Mutations in a minibinder against a thioesterase domain-containing protein

The target was a thioesterase domain-containing protein from Mesangiospermae, with the sequence: MDLESVKRYLETGGYEEDKNASTIEKMPLRFFERFIMQGLHIDLIEPGRVVCSMKVPPRLLNGGNFLHGGATATLVDLVGSAAIFTVGAPATGVSVEINVSYLDAAFADEEIEIEARVLRVGKAVGVVSVELKKKKTGKIIAQGRHTKYLAVPSKL

The starting minibinder had the sequence: SGLRLIITATIYLSNDDDDDFENIDRVIDAVDRAERRSADALAADGDNDDAEFVFILTLIDENGNVRTLTHFFSPAFLRILREDS

This is the structural model for those sequences.
Amino acid sequence: MDLESVKRYLETGGYEEDKNASTIEKMPLRFFERFIMQGLHIDLIEPGRVVCSMKVPPRLLNGGNFLHGGATATLVDLVGSAAIFTVGAPATGVSVEINVSYLDAAFADEEIEIEARVLRVGKAVGVVSVELKKKKTGKIIAQGRHTKYLAVPSKL
Amino acid sequence: SGLRLIITATIYLSNDDDDDFENIDRVIDAVDRAERRSADALAADGDNDDAEFVFILTLIDENGNVRTLTHFFSPAFLRILREDS
């Protein structure tokens, strides 16, 4: 994908709006991605690197009142995919493995930074690292690794 | 060496759009339960900083596609979860 297409991918949560569709329901997996990514700000897009930021909203808190692991894993997935797309990989790939190490908590109203860096892109497999940190202090919240198979479409 | 806890779960995802909230809720609930179970185990082991906690979540769609999400919960993270819950 070109860099402008990667920007649209992040701004829409991978959503393509079809205003001619007879169904009003635009949602469900696309709703989840948009639900997580609402409020995500794009700070940088360049070949092999994407940086985003977000103020942790109340809707993404776990029972301990900090960013829940499902939201963290989704950010690793989506921002990691965006980074792979910046180096020309097709958008039709499928995530085969996501690893996340949960190291610290990010509480409501804290701003986090999500940085994705391509580690390797071959013909069949892309690997990206994703790091979440508190933007103000640089304290690392989570570190993820995302492995994507680049040749097949998937709903996962 | 210390405690090593590995939790696994498999979720079969429906491709039916009407089930998307249920799919999402099952994934979130599975992670939340694994976090809580890991935090309880850490406390029972005396808050050992050398403990390892792994949650392996396997998602399978109706086409047989498999995605694996592996979660490594640090003791520092788990102590925060326990104190704030």
């Amino acid at each position: 994908m070109d860099l402008e297409s990667v920007k649209r991918y992040l701004e829409t949560g991978g959503y393509e709006e079809d205003k001619n569709a007879s169904t009003i329901e635009k949602m469900p997996l696309r709703f989840f991605e948009r639900f997580i990514m609402q409020g995500l700000h794009i700070d940088l897009i360049e070949p092999g690197r994407v940086v985003c930021s977000m103020k942790v909203p109340p809707r993404l808190l776990n029972g301990g009142n900090f960013l829940h692991g499902g939201a963290t894993a989704t950010l690793v997935d989506l921002v990691g995919s965006a980074a792979i797309f910046t180096v020309g990989a097709p958008a039709t790939g499928v995530s085969v493995e996501i690893n996340v190490s949960y190291l610290d908590a990010a509480f409501a109203d804290e701003e986090i930074e999500i940085e994705a860096r391509v580690l390797r892109v071959g013909k069949a497999v892309g690997v990206v690292s994703v790091e979440l940190k508190k933007k103000k202090t640089g304290k690392i919240i989570a570190q993820g690794r995302h492995t994507k198979y680049l040749a097949v479409p998937s709903k996962l | 060496s210390g405690l090593r806890l590995i939790i696994t779960a498999t979720i079969y995802l429906s491709n039916d759009d009407d089930d998307d909230f249920e799919n999402i809720d099952r994934v979130i609930d599975a992670v939340d339960r694994a976090e809580r179970r890991s935090a309880d185990a850490l406390a029972a082991d005396g808050d050992n900083d050398d403990a390892e906690f792994v949650f392996i979540l396997t998602l399978i769609d109706e086409n047989g596609n498999v995605r694996t999400l592996t979660h490594f919960f640090s003791p520092a993270f788990l102590r925060i979860l326990r104190e704030d819950s």

All structures and binding effects described here were predicted by computer, and none was measured in a laboratory.

1. The first mutant was D61P/T68S. In the binder, D61 on strand 2 had no lasting contact with the target, while T68 on strand 3 made a backbone hydrogen bond with target I98. Predicted affinity was lower, and the starting design remained the parent sequence. The mutant could not be placed reliably on the target. Proline may have distorted strand 2, or serine may have supported strand 3 less well than threonine.

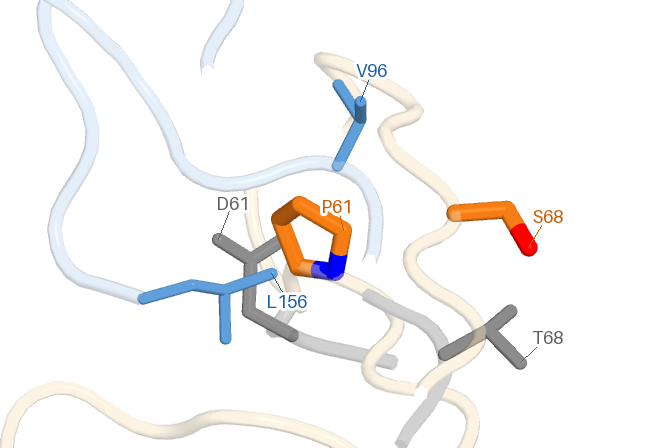
D61P/T68S is overlaid on the parent's pose near target V96 and L156, with old side chains in gray, new ones in orange and target residues in blue. These views use one predicted model apiece and draw its polar contacts as dashes; the discussion ignores those that don't recur across predictions.

2. F77Y added a hydroxyl to a ring on binder helix 2 that lay against target F66, Y102 and D104. Predicted affinity increased greatly, and this became the parent sequence. The tyrosine still touched target F66 and Y102. Its hydroxyl may have suited the polar groups around this aromatic patch, but no new hydrogen bond appeared to explain the gain.

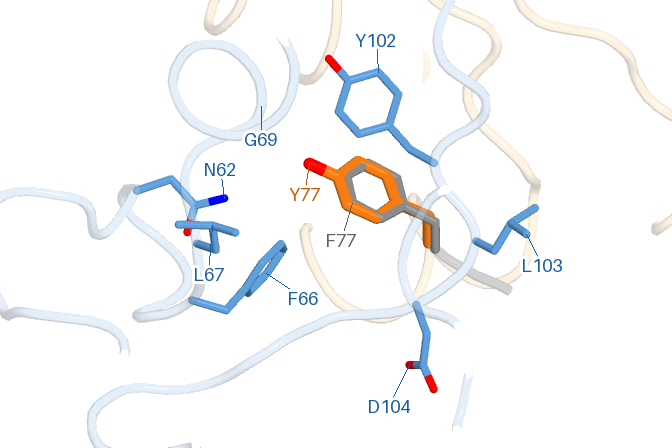
F77Y is shown with target F66, Y102 and D104.

3. Y77R exchanged that tyrosine, which rested on target F66 and Y102, for a long, positively charged side chain. The modelled interaction got much weaker, so tyrosine stayed. Arginine reached both target rings and hydrogen-bonded to the backbone of target L67 and D104, while binder L13, L59 and S74 also gained contacts. These additions apparently could not make up for losing an aromatic ring.

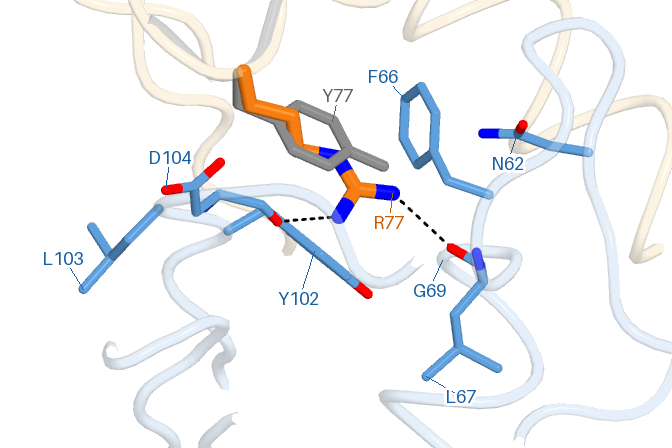
Y77R is shown among target F66, L67, Y102 and D104.

4. E35M/T70I changed binder E35, which grazed target N62 and G69 from helix 1, and binder T70, which touched target N99 and paired its backbone with target I98 and V100. By the model, the mutant was far less likely to bind, and it was dropped. No dependable binding arrangement emerged. Isoleucine may have been a poor neighbour for polar N99, although either mutation could have been responsible.

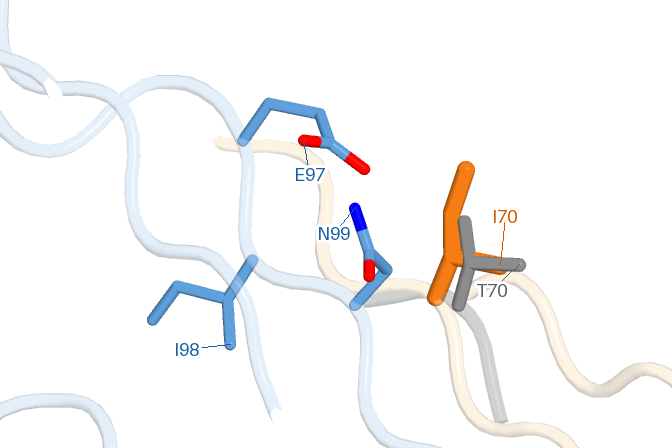
T70I is overlaid on the parent's pose beside target E97, I98 and N99.

5. F72N altered binder strand 3, where the phenylalanine lay over target N99 and S101 and made backbone hydrogen bonds with target V100 and Y102. Predicted affinity was higher, and the mutation joined the parent sequence. Asparagine preserved the strand pairing and added hydrogen bonds to target N99 and the V100 backbone. A smaller, polar side chain probably matched this polar surface better than a bulky hydrophobic ring.

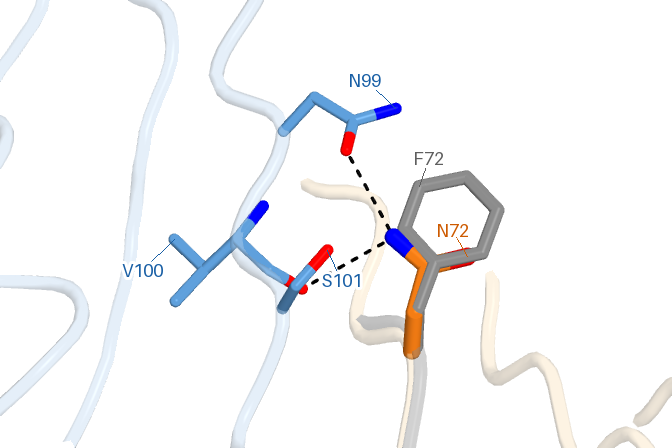
F72N is shown opposite target N99, V100 and S101.

6. Y77Q put a neutral amide where the binder's tyrosine contacted target F66, Y102 and, in this parent sequence, D104. A large decrease in predicted affinity followed, and the mutation was discarded. Glutamine still touched target F66 and Y102. Reaching those rings was evidently not enough, perhaps because a flexible chain could not cover them as a flat, rigid ring did.

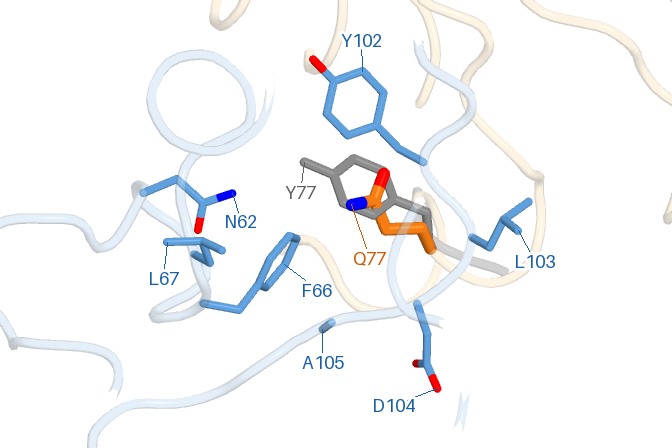
Y77Q is shown with target F66, Y102 and D104.

7. I28F enlarged a side chain on binder helix 1 that sat against target F32 and H68. The modelled interaction became much stronger, making this the new parent sequence. Phenylalanine kept both contacts and extended to target I36, G70 and A71. Binder F21 and I24 also picked up target F35, although binder I80 lost target F107. The ring probably filled a largely hydrophobic hollow that isoleucine had left partly empty.

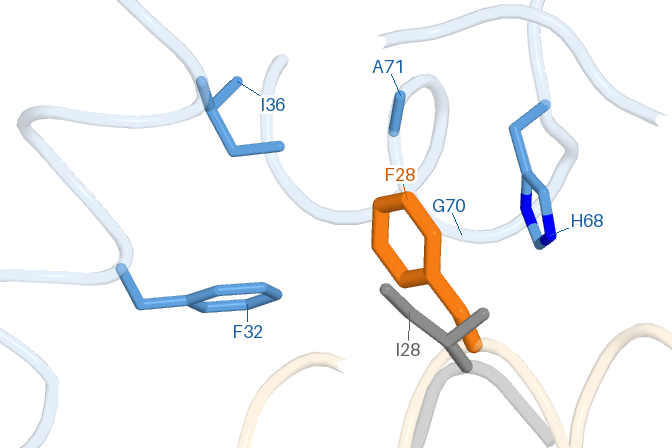
I28F is shown among target F32, I36, H68, G70 and A71.

8. R67L removed a charge from binder strand 3, where arginine formed a salt bridge with target D77 and touched target I98. Predicted affinity was about the same, and the parent sequence was retained. Leucine lay along target S95, V96, E97 and I98. Elsewhere, binder I80 regained target F107 and binder F28 lost target I36. The salt bridge seemed dispensable, perhaps because contact along the strand compensated for it.

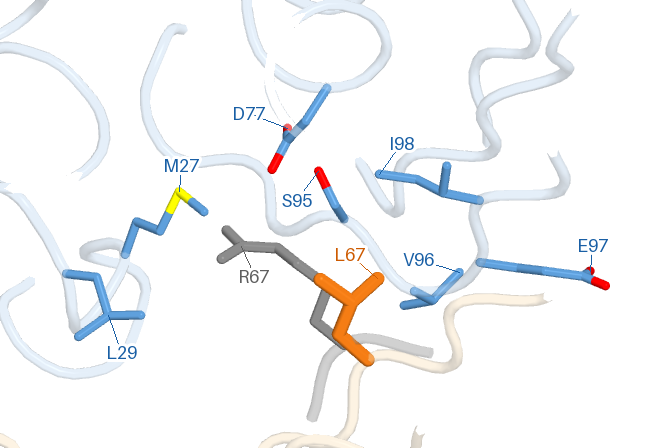
R67L is shown with target D77 and the strand from S95 to I98.

9. V31S/R67K changed binder V31, which pressed against target H68 and G69, together with the arginine that bridged to target D77. Predicted affinity was far lower, and neither mutation was kept. The complex was too uncertain for its contacts to be read. Since position 67 had tolerated leucine, suspicion fell on the loss of valine's nonpolar surface, but lysine was never tested alone.

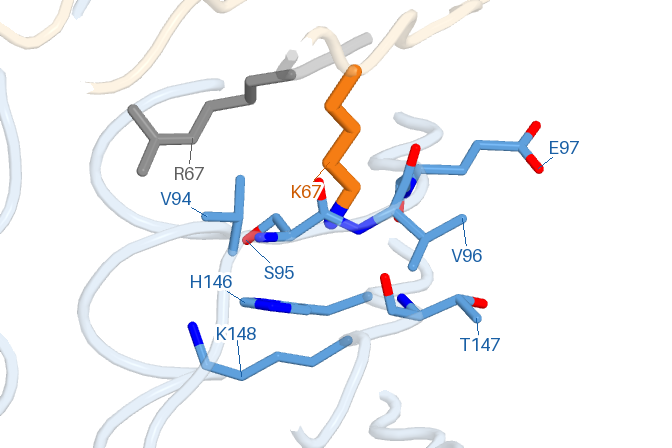
R67K is overlaid on the parent's pose near target S95, V96 and E97.

10. D32V replaced an aspartate on binder helix 1 that touched and hydrogen-bonded to target H68. The model rated this mutant much less likely to bind, so aspartate remained. No reliable placement on the target was found. Valine's side chain could not accept a hydrogen bond, which suggested that the polar link to histidine mattered, though valine's poor fit in helices may also have contributed.

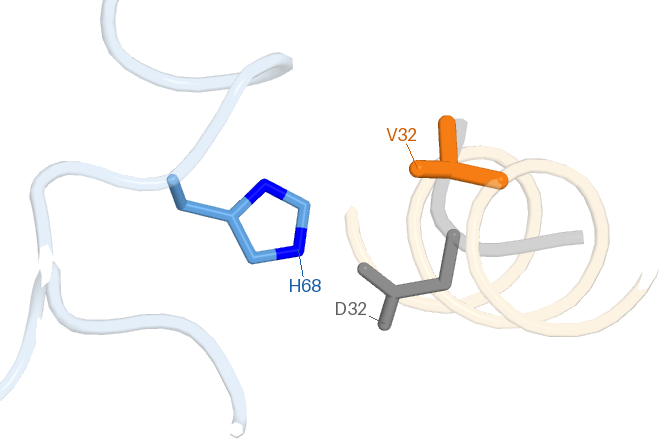
D32V is overlaid on the parent's pose next to target H68.

11. T70Y/Y77S added one ring to the binder and removed another. Binder T70 had paired with target I98 and V100 and touched target N99, while binder Y77 had rested on target F66 and Y102. Predicted affinity decreased sharply, and the parent sequence stood. The mutant had no well-defined binding mode. Losing the ring at 77 was a plausible cause, given the earlier substitutions there, but the extra bulk at 70 could have hurt too.

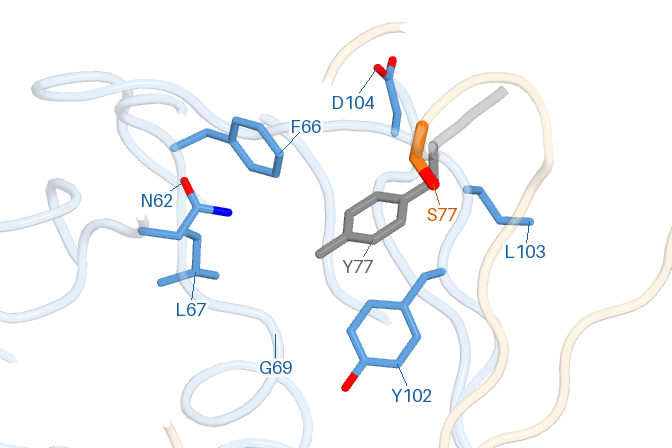
Y77S is overlaid on the parent's pose near target F66 and Y102.

12. R67L/D84N again replaced the arginine that contacted target D77 and I98, and also neutralized an aspartate on binder helix 2 that touched target G64. The modelled interaction got stronger, and both mutations entered the parent sequence. Leucine ran along target S95 to I98, while asparagine kept target G64 and added target F107. Because R67L alone had made little difference to the same parent, the gain likely came from D84N, by itself or in combination. A neutral amide may have sat more easily than a charge beside the F107 ring.

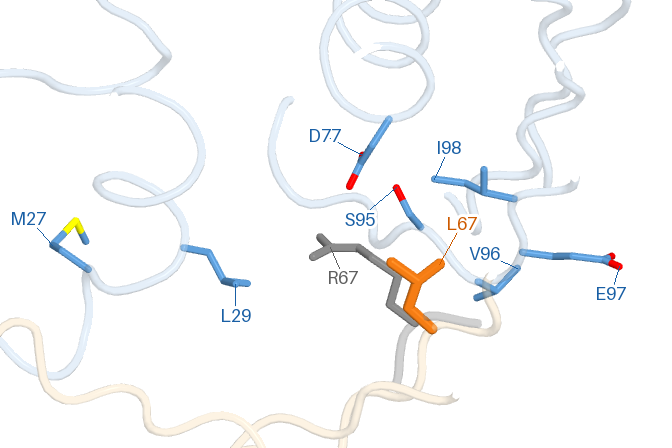
R67L is shown beside target D77, S95, V96, E97 and I98.

13. F21N took from binder helix 1 a ring that contacted target F31 and F35. Predicted affinity hardly moved, and the parent sequence kept phenylalanine. Asparagine made no persistent contact with the target. The ring therefore seemed to contribute little, possibly because binder I24 covered the same aromatic patch.

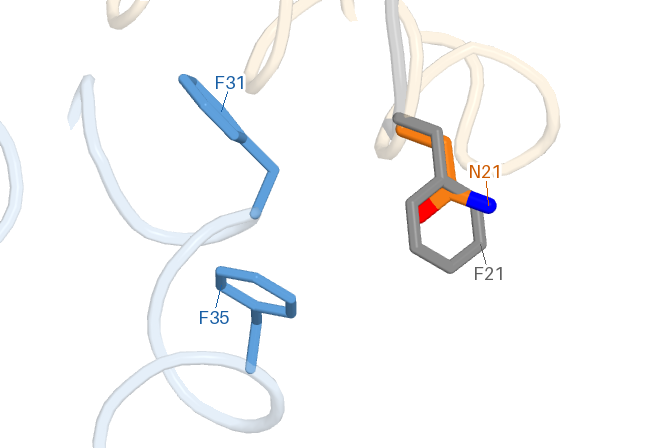
F21N is shown with target F31 and F35.

14. N15D/E35Y altered binder N15, a loop residue against target P28, and binder E35, which only brushed target N62 and G69. The result was a much weaker modelled interaction, and the pair was set aside. Neither new residue held a contact with the target. Binder D32 also lost target H68, hydrogen bond included, and binder F28 lost target A71. Helix 1 may have shifted, although the effect could not be assigned to one mutation.

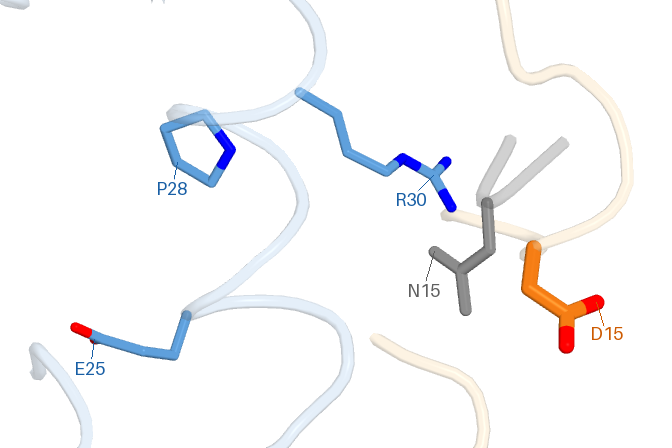
N15D is shown near target E25, P28 and R30.

15. T68W placed a large aromatic side chain on binder strand 3, where threonine made backbone hydrogen bonds with target V96 and I98. Predicted affinity was much lower, and threonine was retained. The model could not settle on a position for this mutant. Although the original bonds came from the backbone, tryptophan may have been too bulky to let the two strands meet.

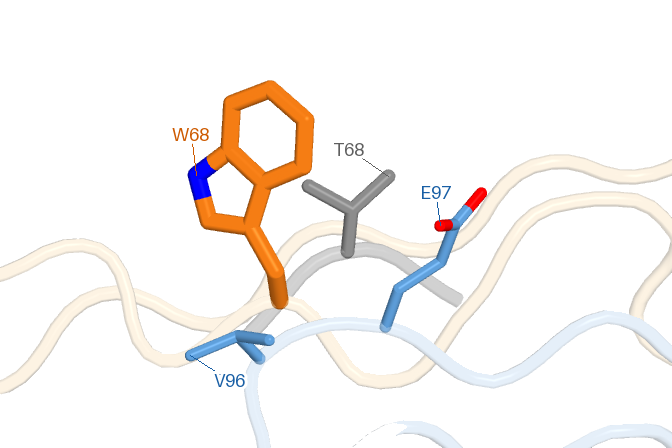
T68W is overlaid on the parent's pose beside target V96 and E97.

16. N72T replaced the binder asparagine that hydrogen-bonded to target N99 and the V100 backbone, in addition to its strand pairing with target V100 and Y102. The mutant was about as likely to bind, by the model, and asparagine stayed. Threonine kept only the strand pairing. The earlier benefit of F72N therefore probably owed more to having a small polar residue here than to any particular side-chain hydrogen bond.

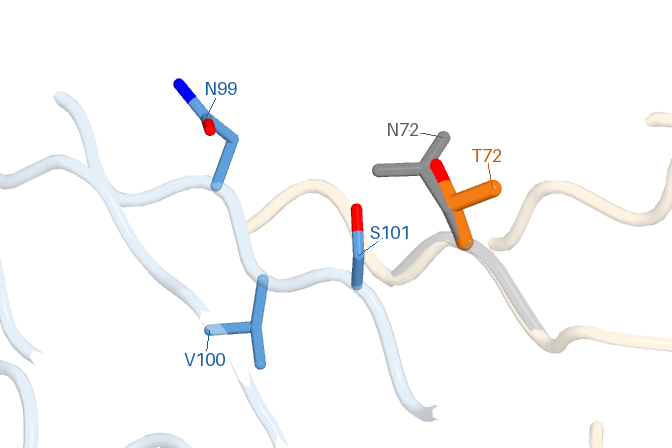
N72T is shown opposite target N99, V100 and S101.

17. D17L put a hydrophobic residue near the start of binder helix 1, where aspartate had only a glancing contact with target M27. The modelled interaction was essentially unchanged, and the mutation was not carried forward. Leucine leaned against target R30, a contact that was probably too peripheral to add much.

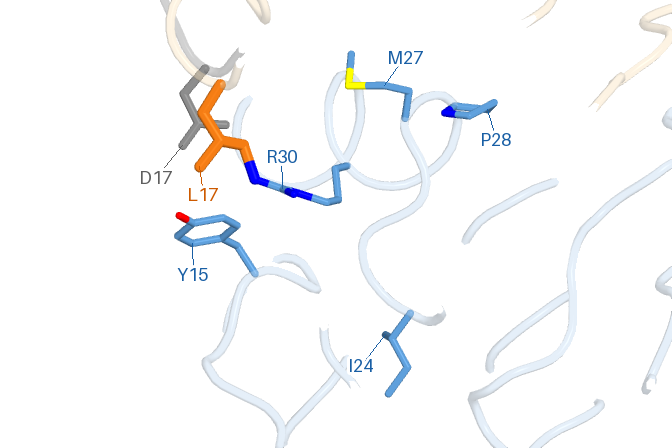
D17L is shown with target M27, P28 and R30.

18. D32Q/Y77K changed both the binder aspartate that hydrogen-bonded to target H68 and the binder tyrosine on target F66 and Y102. Predicted affinity decreased steeply, leaving the parent sequence in place. No trustworthy complex was obtained. Each position had already been sensitive to single mutations, so either change, or both, could have caused the loss.

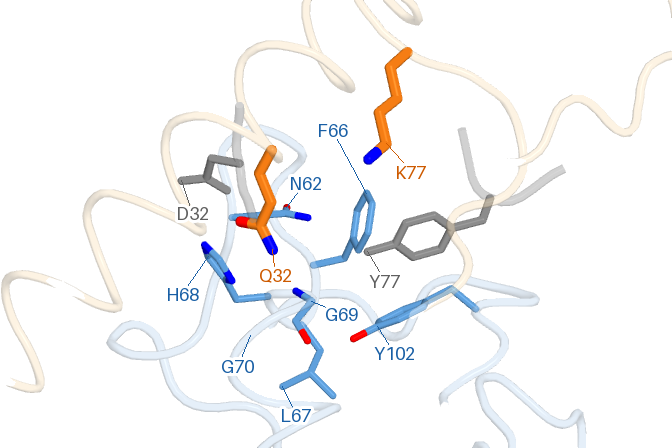
D32Q/Y77K is overlaid on the parent's pose near target F66, H68 and Y102.

The best design overall was mutant 12, which carried I28F/R67L/F72N/F77Y/D84N relative to the start. Its predicted affinity was far higher than that of the starting design, and its interface was modelled with confidence.

Its sequence was: SGLRLIITATIYLSNDDDDDFENIDRVFDAVDRAERRSADALAADGDNDDAEFVFILTLIDENGNVLTLTHNFSPAYLRILRENS

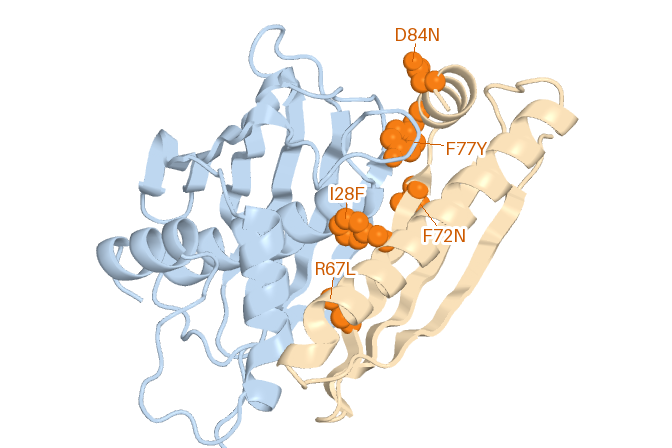
The whole final complex is shown with the target in pale blue, the binder in pale orange and the side chains that differ from the start as orange spheres.

Taken together, the predictions favored a binder that paired a strand with the target's strand from V96 to Y102 and supported it with two helices. Binder positions 68, 70, 72 and 74 supplied the backbone hydrogen bonds, and all carried small polar side chains in the best design. Asparagine or threonine suited position 72, facing target N99 and S101, while phenylalanine there and tryptophan at 68 were disfavored. Position 67 accepted either arginine or leucine.

On binder helix 1, the predictions favored phenylalanine at 28, reaching among target F32, I36 and H68, and aspartate at 32, hydrogen-bonded to target H68. The case for keeping binder V31 and E35 was less certain because it rested on double mutants, and positions 17 and 21 tolerated the changes tried. On binder helix 2, the preferences were tyrosine at 77, against target F66 and Y102, and probably a neutral amide at 84, beside target F107. The changes to avoid, by the model, were replacing the ring at 77 with a flexible polar or charged chain, putting a hydrophobic residue such as valine at 32, and crowding the paired strand with bulky side chains.